Designing a minibinder against bacterial exodeoxyribonuclease III

The target was a 127-residue segment of bacterial exodeoxyribonuclease III, a DNA repair enzyme. Its site centered on two strands, with neighboring helices and loops, and the binder was a 74-residue miniprotein.

Target sequence: MLKLCNSIVKKGKHFLLCGDYNVAHTPIDIARPKSNENSPGYLPEEREWMDKFIAAGHVDTFRHFNPGKTGCYTWWSYMGHARRNNVGWRLDYHCVDKDLMSSVKSSIIRNEVEGSDHCPVEIVIDI

Starting binder: MLEPLPKGKSVVVIVLSDSKGNIKRLKILVISDGKVYKIKVKLKVRPKIDPWDVKIIKLSNDDKEIIVIIVRKR

Backbone model:
Amino acid sequence: MLKLCNSIVKKGKHFLLCGDYNVAHTPIDIARPKSNENSPGYLPEEREWMDKFIAAGHVDTFRHFNPGKTGCYTWWSYMGHARRNNVGWRLDYHCVDKDLMSSVKSSIIRNEVEGSDHCPVEIVIDI
Amino acid sequence: MLEPLPKGKSVVVIVLSDSKGNIKRLKILVISDGKVYKIKVKLKVRPKIDPWDVKIIKLSNDDKEIIVIIVRKR
């Protein structure tokens, strides 16, 4: 995936990588980070991939607009009252190359929208 | 989609996934002069990029080409 995104940028094109990355990037992207250090979706190697992706100059658009904002998730277990209690994970992303970021107007989690154990993620880009 | 709609030319991409690996909702909208145009998207099979399920859409105009990569990581 990272090689594909880097190749698109090298050709002078832009990318939007959107959907379920199945990883909570940092401790603020998961309600219970300590309990999940060995859980799929918060493994060190999964988080390290996201670190390398960002280190390549690509942008996590939601986090760009909301630095340090806690309690923002895209997935909750159906078990218990996880969604009602906001015990969630941010697993769904819109990431762009750095040069497209100036055209990104918004990146929003639609946590009010039900119908899945995920919620929608929305991006607005000027073309 | 929140109100008010952006003015000018914009692309809105909305993705809703589920835990079964389905994309339950994919909306790609073009907003021009306060009007909304839905782009009909036929998702095609793409190169294998393990552990990613990948579908690719190309959006372009005179100024920009955006490769939209819609994913689920297994």
């Amino acid at each position: 995936m990272l090689k594909l995104c880097n190749s698109i940028v090298k050709k002078g094109k832009h990318f939007l990588l959107c959907g379920d990355y199945n990883v909570a990037h940092t401790p603020i992207d998961i309600a219970r980070p300590k309990s999940n250090e060995n859980s799929p979706g918060y493994l060190p190697e999964e988080r390290e991939w996201m670190d390398k992706f960002i280190a390549a100059g690509h942008v996590d658009t939601f986090r760009h607009f909301n630095p340090g904002k806690t309690g923002c998730y895209t997935w909750w277990s159906y078990m218990g009252h996880a969604r009602r209690n906001n015990v969630g994970w941010r697993l769904d992303y819109h990431c762009v190359d750095k040069d497209l970021m100036s055209s990104v107007k918004s990146s929003i989690i639609r946590n009010e929208v039900e119908g899945s154990d995920h919620c929608p993620v929305e991006i607005v880009i000027d073309i | 989609m929140l109100e008010p709609l952006p003015k000018g030319k914009s692309v809105v991409v909305i993705v809703l996934s589920d835990s079964k690996g389905n994309i339950k909702r994919l909306k790609i909208l073009v907003i021009s002069d306060g009007k909304v145009y839905k782009i009909k998207v036929k998702l095609k099979v793409r190169p294998k990029i393990d552990p990613w399920d990948v579908k690719i859409i190309k959006l372009s105009n005179d100024d920009k080409e955006i490769i939209v990569i819609i994913v689920r990581k297994r």

In the starting model, the binder's second strand paired with the target from Val121 to Ile127, and its sixth strand paired from His14 to Asp20. All structures and outcomes here were computed from models of the complex, and none was measured. Each trial mutated the running best, initially the starting binder.

1. K9R/V15A/R25T came out behind in the prediction. Binder Ala15 kept its backbone hydrogen bond to target Val121 but lost valine's contact with target Cys18. Arg9 still lay against the target's Ile127, and position 25 stayed outside the interface. Thinner packing may have contributed, though no mutation was tested alone.

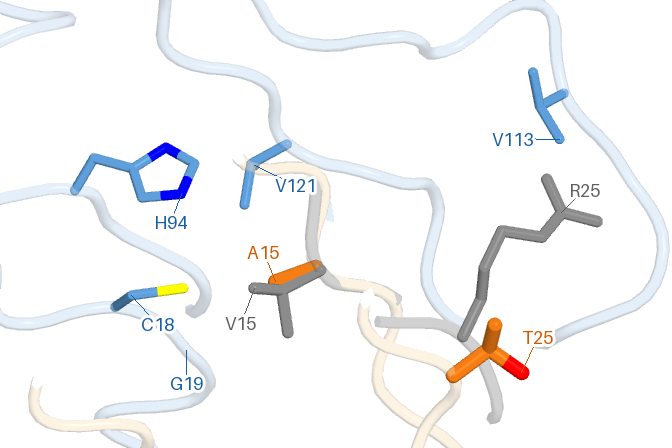
V15A and R25T with target Cys18, Gly19 and Val121; old side chains are gray, new ones orange and target residues blue. These views use one predicted model apiece and draw its polar contacts as dashes; the text counts only contacts that most of the models share.

2. L2F/S19T left the prediction essentially unchanged. Binder position 2 went from grazing the target to making no lasting contact. In a binder loop, Thr19 kept serine's hydrogen bonding to target Asp117 and added packing there, but lost the bond to target Trp75.

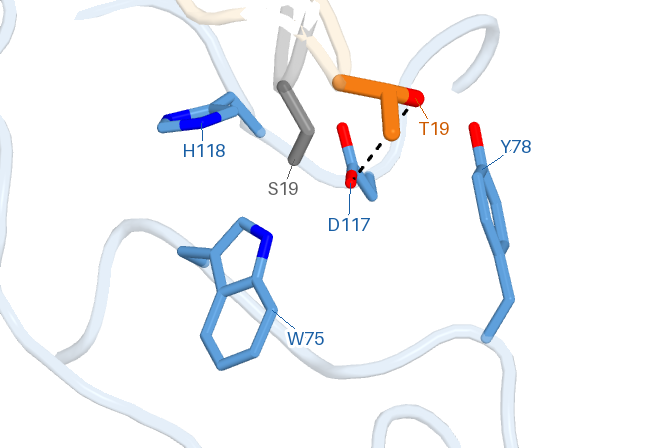
S19T with target Trp75, Asp117 and His118.

3. With L16Q/R46F/I70L, the calculation showed no preference. Binder Gln16, like leucine, rested against the target loop at Ser116, Cys119 and Pro120, but exchanged packing against His118 for a hydrogen bond to its backbone. Leu70 preserved the contact with target Cys18, and position 46 remained clear of the target.

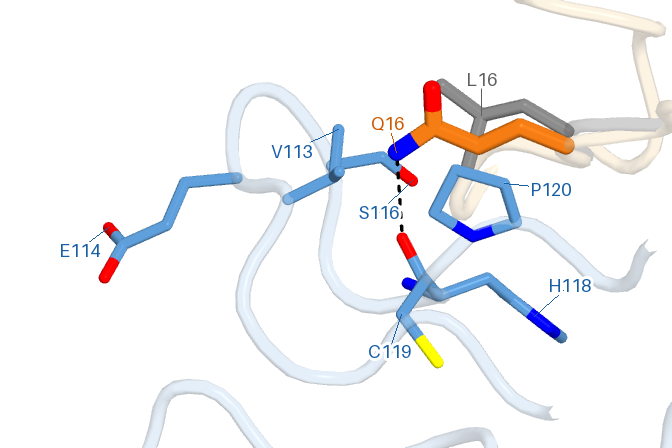
L16Q with target Ser116, His118, Cys119 and Pro120.

4. L2E/W52F/K64Y was strongly disfavored by the calculation. Binder Trp52 had nestled against target Met1, Tyr21 and Trp49, whereas Phe52 made no lasting contact in this model, and neither did Glu2. Position 64 switched from target Leu100 to Ile127, and binder Val71 lost its backbone bond to target Asp20. The combination appeared to loosen the sixth strand's end and the nearby loop.

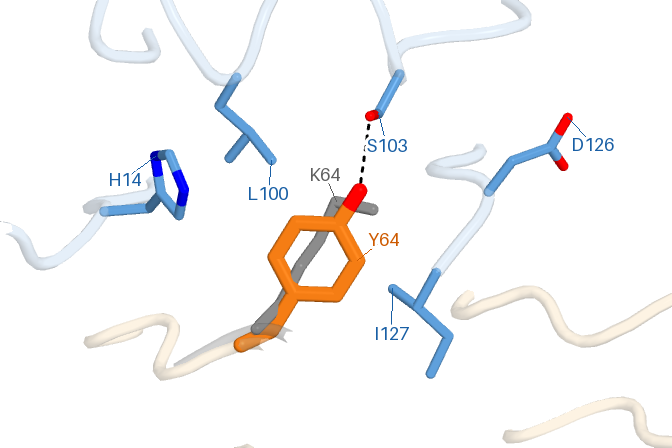
K64Y with target His14, Leu100 and Ile127.

5. L5I/K9S came out ahead in the prediction and became the running best. Binder Ile5 reached the target's terminal Ile127, which Leu5 had not steadily touched. Ser9 gave up lysine's packing against that residue but kept the backbone bond. A branched hydrocarbon may have covered Ile127 better than a flexible lysine, although the two mutations were not separated.

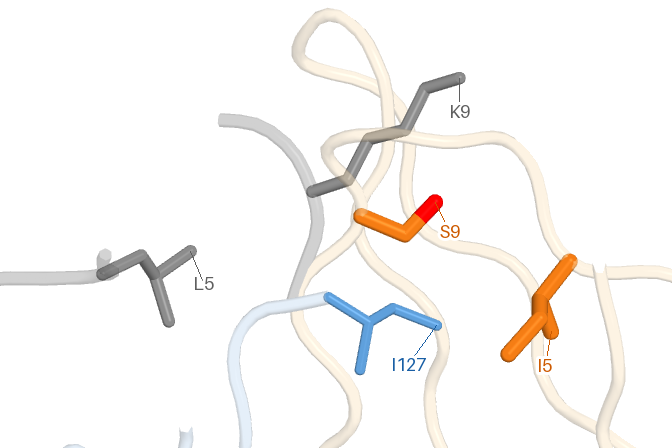
K9S and L5I with target Ile127.

6. I5T/V68F/K73E fell far behind in the prediction. Binder Thr5 and Phe68 still touched target Ile127 and Leu16, respectively. Glu73, however, lost lysine's backbone bond to target Asp20 and its packing against Tyr21, engaging Asn22 instead. Repulsion from Asp20 was one plausible cause, and crowding by the larger Phe68 another.

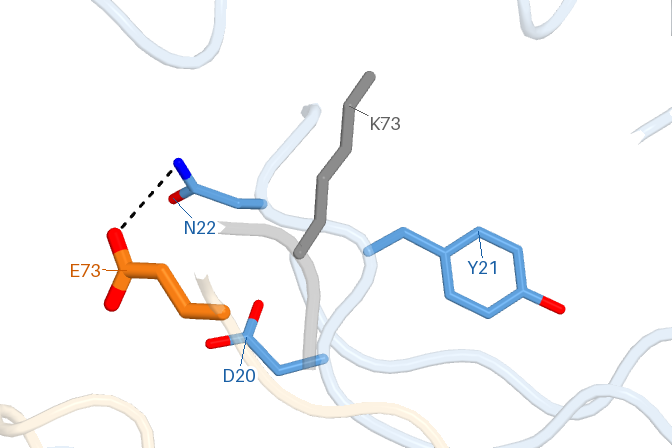
K73E with target Asp20, Tyr21 and Asn22.

7. The calculation heavily disfavored E65K/I66Q/I70F. The charge reversal at binder position 65 removed a salt bridge to target Lys13, and Gln66 lost isoleucine's contact with target Leu100. Phe70 left target Cys18 packing for Leu4, Ile8, Phe15 and Leu17. Positions 66 and 70 also took over backbone bonds previously made by 65 and 69, suggesting that the sixth strand had slipped by one residue.

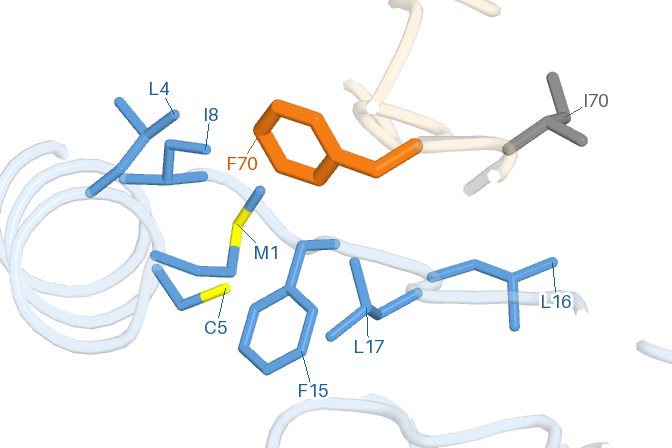
I70F with target Leu4, Ile8, Phe15 and Leu17.

8. L16Q/K38E/V68E came out level with the running best. Binder Gln16 again bonded to the backbone of target His118, while position 38 stayed off the interface. Glu68 traded valine's packing against target Leu16 for contact with Ile8, a salt bridge to Lys13 and backbone bonds to His14 and Leu16. The strand seemed to have shifted again, this time without a net predicted cost.

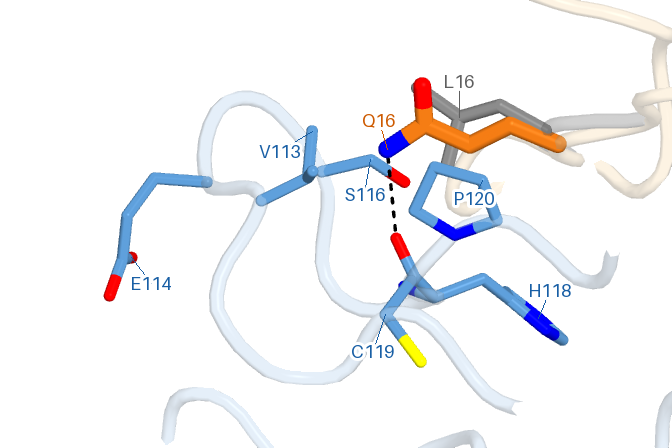
L16Q beside the target loop holding Ser116, His118 and Pro120.

9. I5F/V15I/E65D was neither favored nor disfavored. Binder Phe5 still covered target Ile127, and Ile15 kept contact with target Gly19 and Val121 while losing Cys18. The shorter Asp65 touched target Lys13 without forming the salt bridge, which suggested that this ion pair was dispensable here.

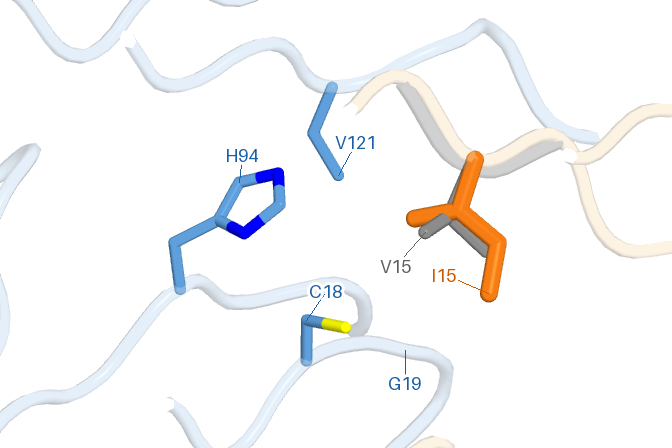
V15I with target Cys18, Gly19 and Val121.

10. L16Q/I70L/R72L was favored by the calculation and became the running best. Binder Gln16 added its hydrogen bond to the target's His118 backbone, and Leu70 kept the Cys18 contact. Leu72 made no lasting contact, where arginine had brushed target Asp20, but nearby Arg74 now lay against target Tyr21 and bonded to its backbone. Since L16Q/I70L had brought no gain in trial 3, R72L may have helped the strand end settle, although the backgrounds also differed elsewhere.

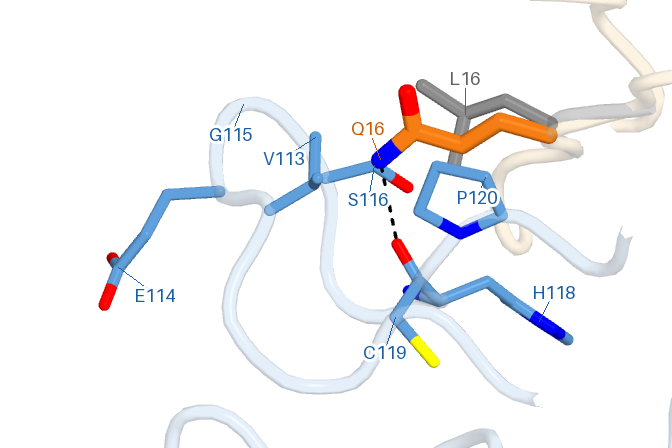
L16Q with target Gly115, Ser116, His118 and Pro120.

11. W52F/K64R/E65M came out far behind in the prediction. Binder Phe52 retained only target Tyr21 from tryptophan's patch. Arg64 lost lysine's hydrogen bond to target Ser103, and Met65 abandoned target Lys13 for His14 and Leu100. Backbone bonds to His14 moved from binder residues 65 and 67 to 64 and 66, so disturbed strand pairing was a possible cause.

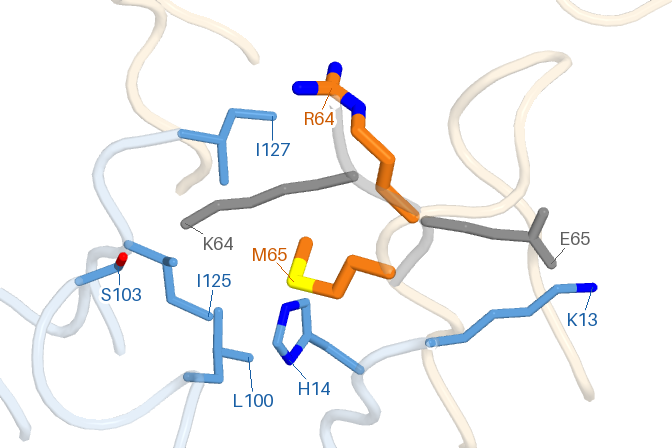
E65M and K64R with target Lys13, His14, Leu100 and Ser103.

12. I5A/I49V/L70P was sharply disfavored by the calculation. Binder Ala5 and Pro70 only skimmed their former target partners, Ile127 and Cys18, and Val49 lost isoleucine's contacts with Met1 and Leu4. Proline lacks a backbone NH and fits poorly within a strand, making it a natural suspect, though all three mutations reduced packing.

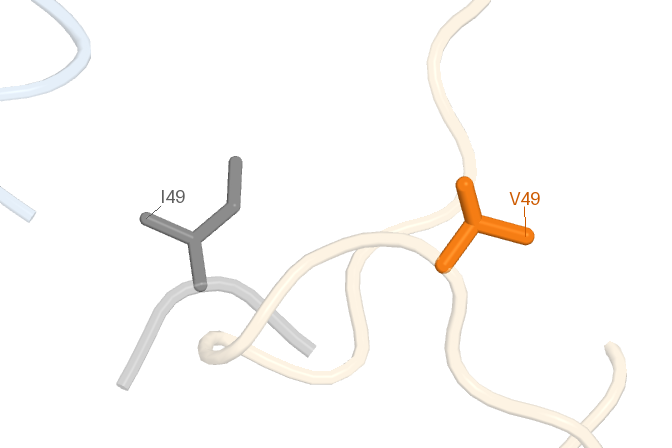
I49V, with the old binder overlaid on the new pose and no target residue near enough to draw.

13. V13A/N61R/E65D trailed the running best in the prediction. Binder Ala13 gained a backbone hydrogen bond to target His94 but lost valine's packing against Leu16, His94 and Ile123. Arg61 lay more fully against target Ile127 than asparagine had, and Asp65 kept the salt bridge to target Lys13. With E65D tolerated in trial 9, an underfilled pocket at position 13 seemed the likeliest explanation.

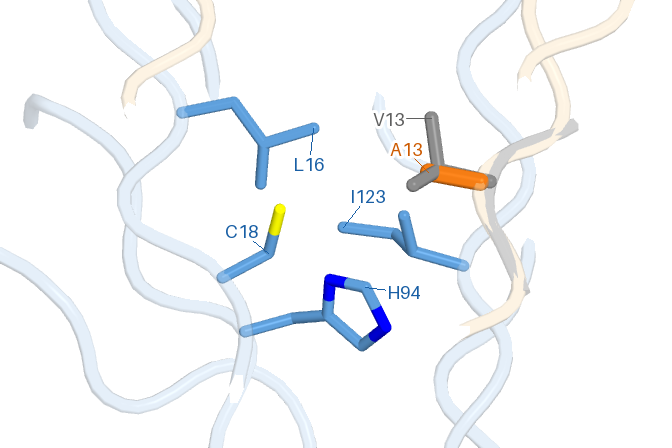
V13A with target Leu16, His94 and Ile123.

14. I5A/I67V made no appreciable difference to the prediction. Binder Val67 preserved isoleucine's packing against target Ile8 and its backbone bonds to His14 and Leu16. Ala5 again gave up most contact with target Ile127, suggesting that this contact was optional and that trial 12 had suffered mainly from its other mutations.

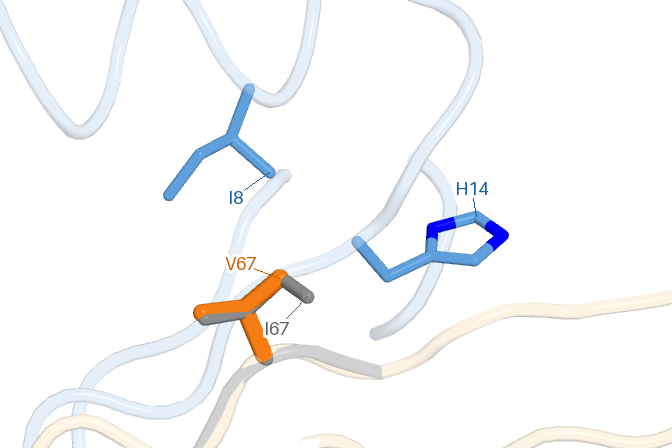
I67V with target Ile8 and His14.

15. For V15I/W52F/I67L, the calculation gave a near tie. Binder Ile15 added contacts with target Cys18 and Gly19, and Leu67 kept isoleucine's interactions. This time Phe52 held on to target Met1, Tyr21 and Trp49. The smaller ring could therefore serve, and W52F alone probably did not explain trials 4 and 11.

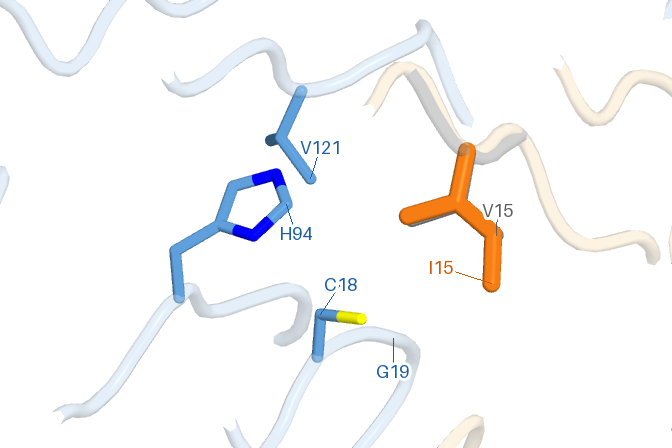
V15I with target Cys18, Gly19, His94 and Val121.

16. Q16A/V68E landed far behind in the prediction. Binder Ala16 touched only target Pro120, losing Ser116, Cys119 and the hydrogen bond to His118. Glu68 left its packing against target Leu16 and adopted the shifted pairing of trial 8. That shift had been tolerated alongside Gln16, which pointed toward the truncation at position 16, though the backgrounds were not identical.

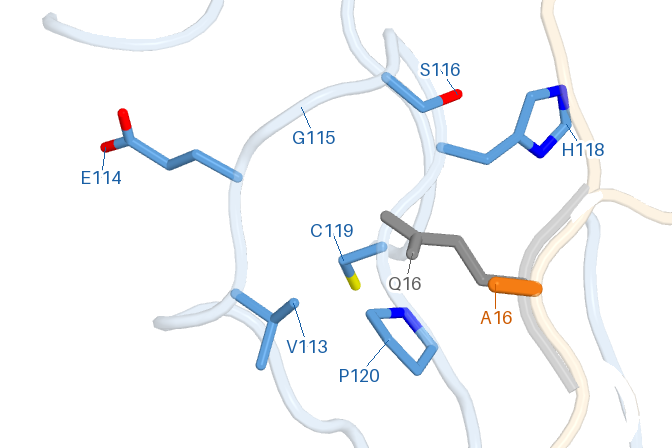
Q16A with target Ser116, His118, Cys119 and Pro120.

17. G8D/R74Q came out roughly even with the running best. Binder Asp8 kept glycine's backbone bond to target Ile127. Gln74 lost arginine's hydrogen bond to target Tyr21 but still lay against that residue and also touched Asn22, so the bond appeared replaceable.

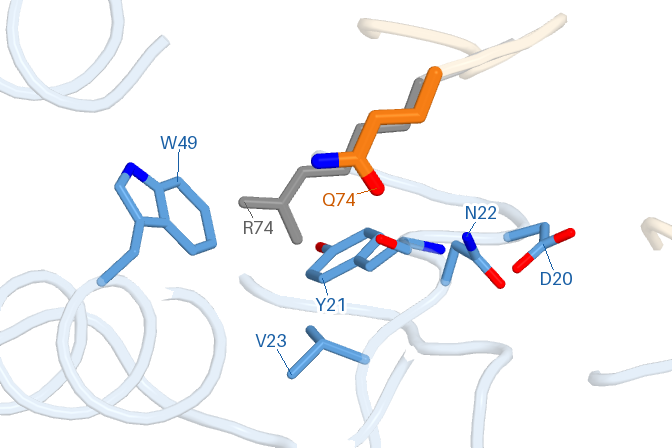
R74Q with target Asp20, Tyr21 and Asn22.

18. The calculation strongly disfavored S9P/V68I/R74N. Binder Ile68 and Asn74 kept their predecessors' contacts with target Leu16 and Tyr21. Pro9 stayed bonded to target Ile127 and packed against it, but binder Ile5 and Gly8 both lost hold of that residue. Proline may have distorted the start of the strand, though the contacts did not fully explain so large a drop.

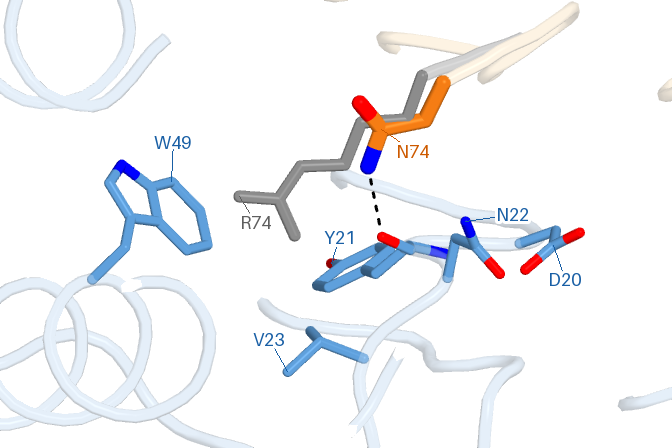
R74N with target Tyr21, Asn22 and Trp49.

The best design overall came from trial 10 and carried L5I/K9S/L16Q/I70L/R72L. It came out ahead of the starting binder in the prediction, with a confidently modelled interface.

Final binder: MLEPIPKGSSVVVIVQSDSKGNIKRLKILVISDGKVYKIKVKLKVRPKIDPWDVKIIKLSNDDKEIIVILVLKR

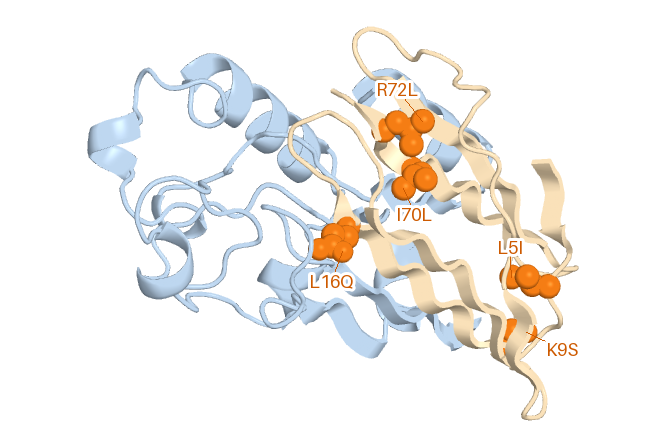
The final complex, with the target pale blue, the binder pale orange and side chains that differ from the start as orange spheres.

The predictions favored a binder that paired with both target strands, through binder residues 8 to 17 and 65 to 71. Along the first stretch, they favored valine at 13 against target Leu16, His94 and Ile123, valine or isoleucine at 15, and glutamine or leucine at 16 to reach the target loop from Ser116 to Pro120. Serine or threonine at 19 supplied a hydroxyl for target Asp117.

Along the second stretch, the favored designs had an acidic residue at 65 near target Lys13 and aliphatic side chains from 66 to 71, with leucine or isoleucine at 70 against target Cys18. Binder Ile49 and an aromatic ring at 52 covered the patch around target Met1, while position 5 accepted several sizes.

The changes to avoid, all inferred from combined mutations, were alanine at 13, 15 or 16, proline in either pairing strand, loss of the acid at 65, phenylalanine at 68 or 70, and glutamate at 73 beside target Asp20.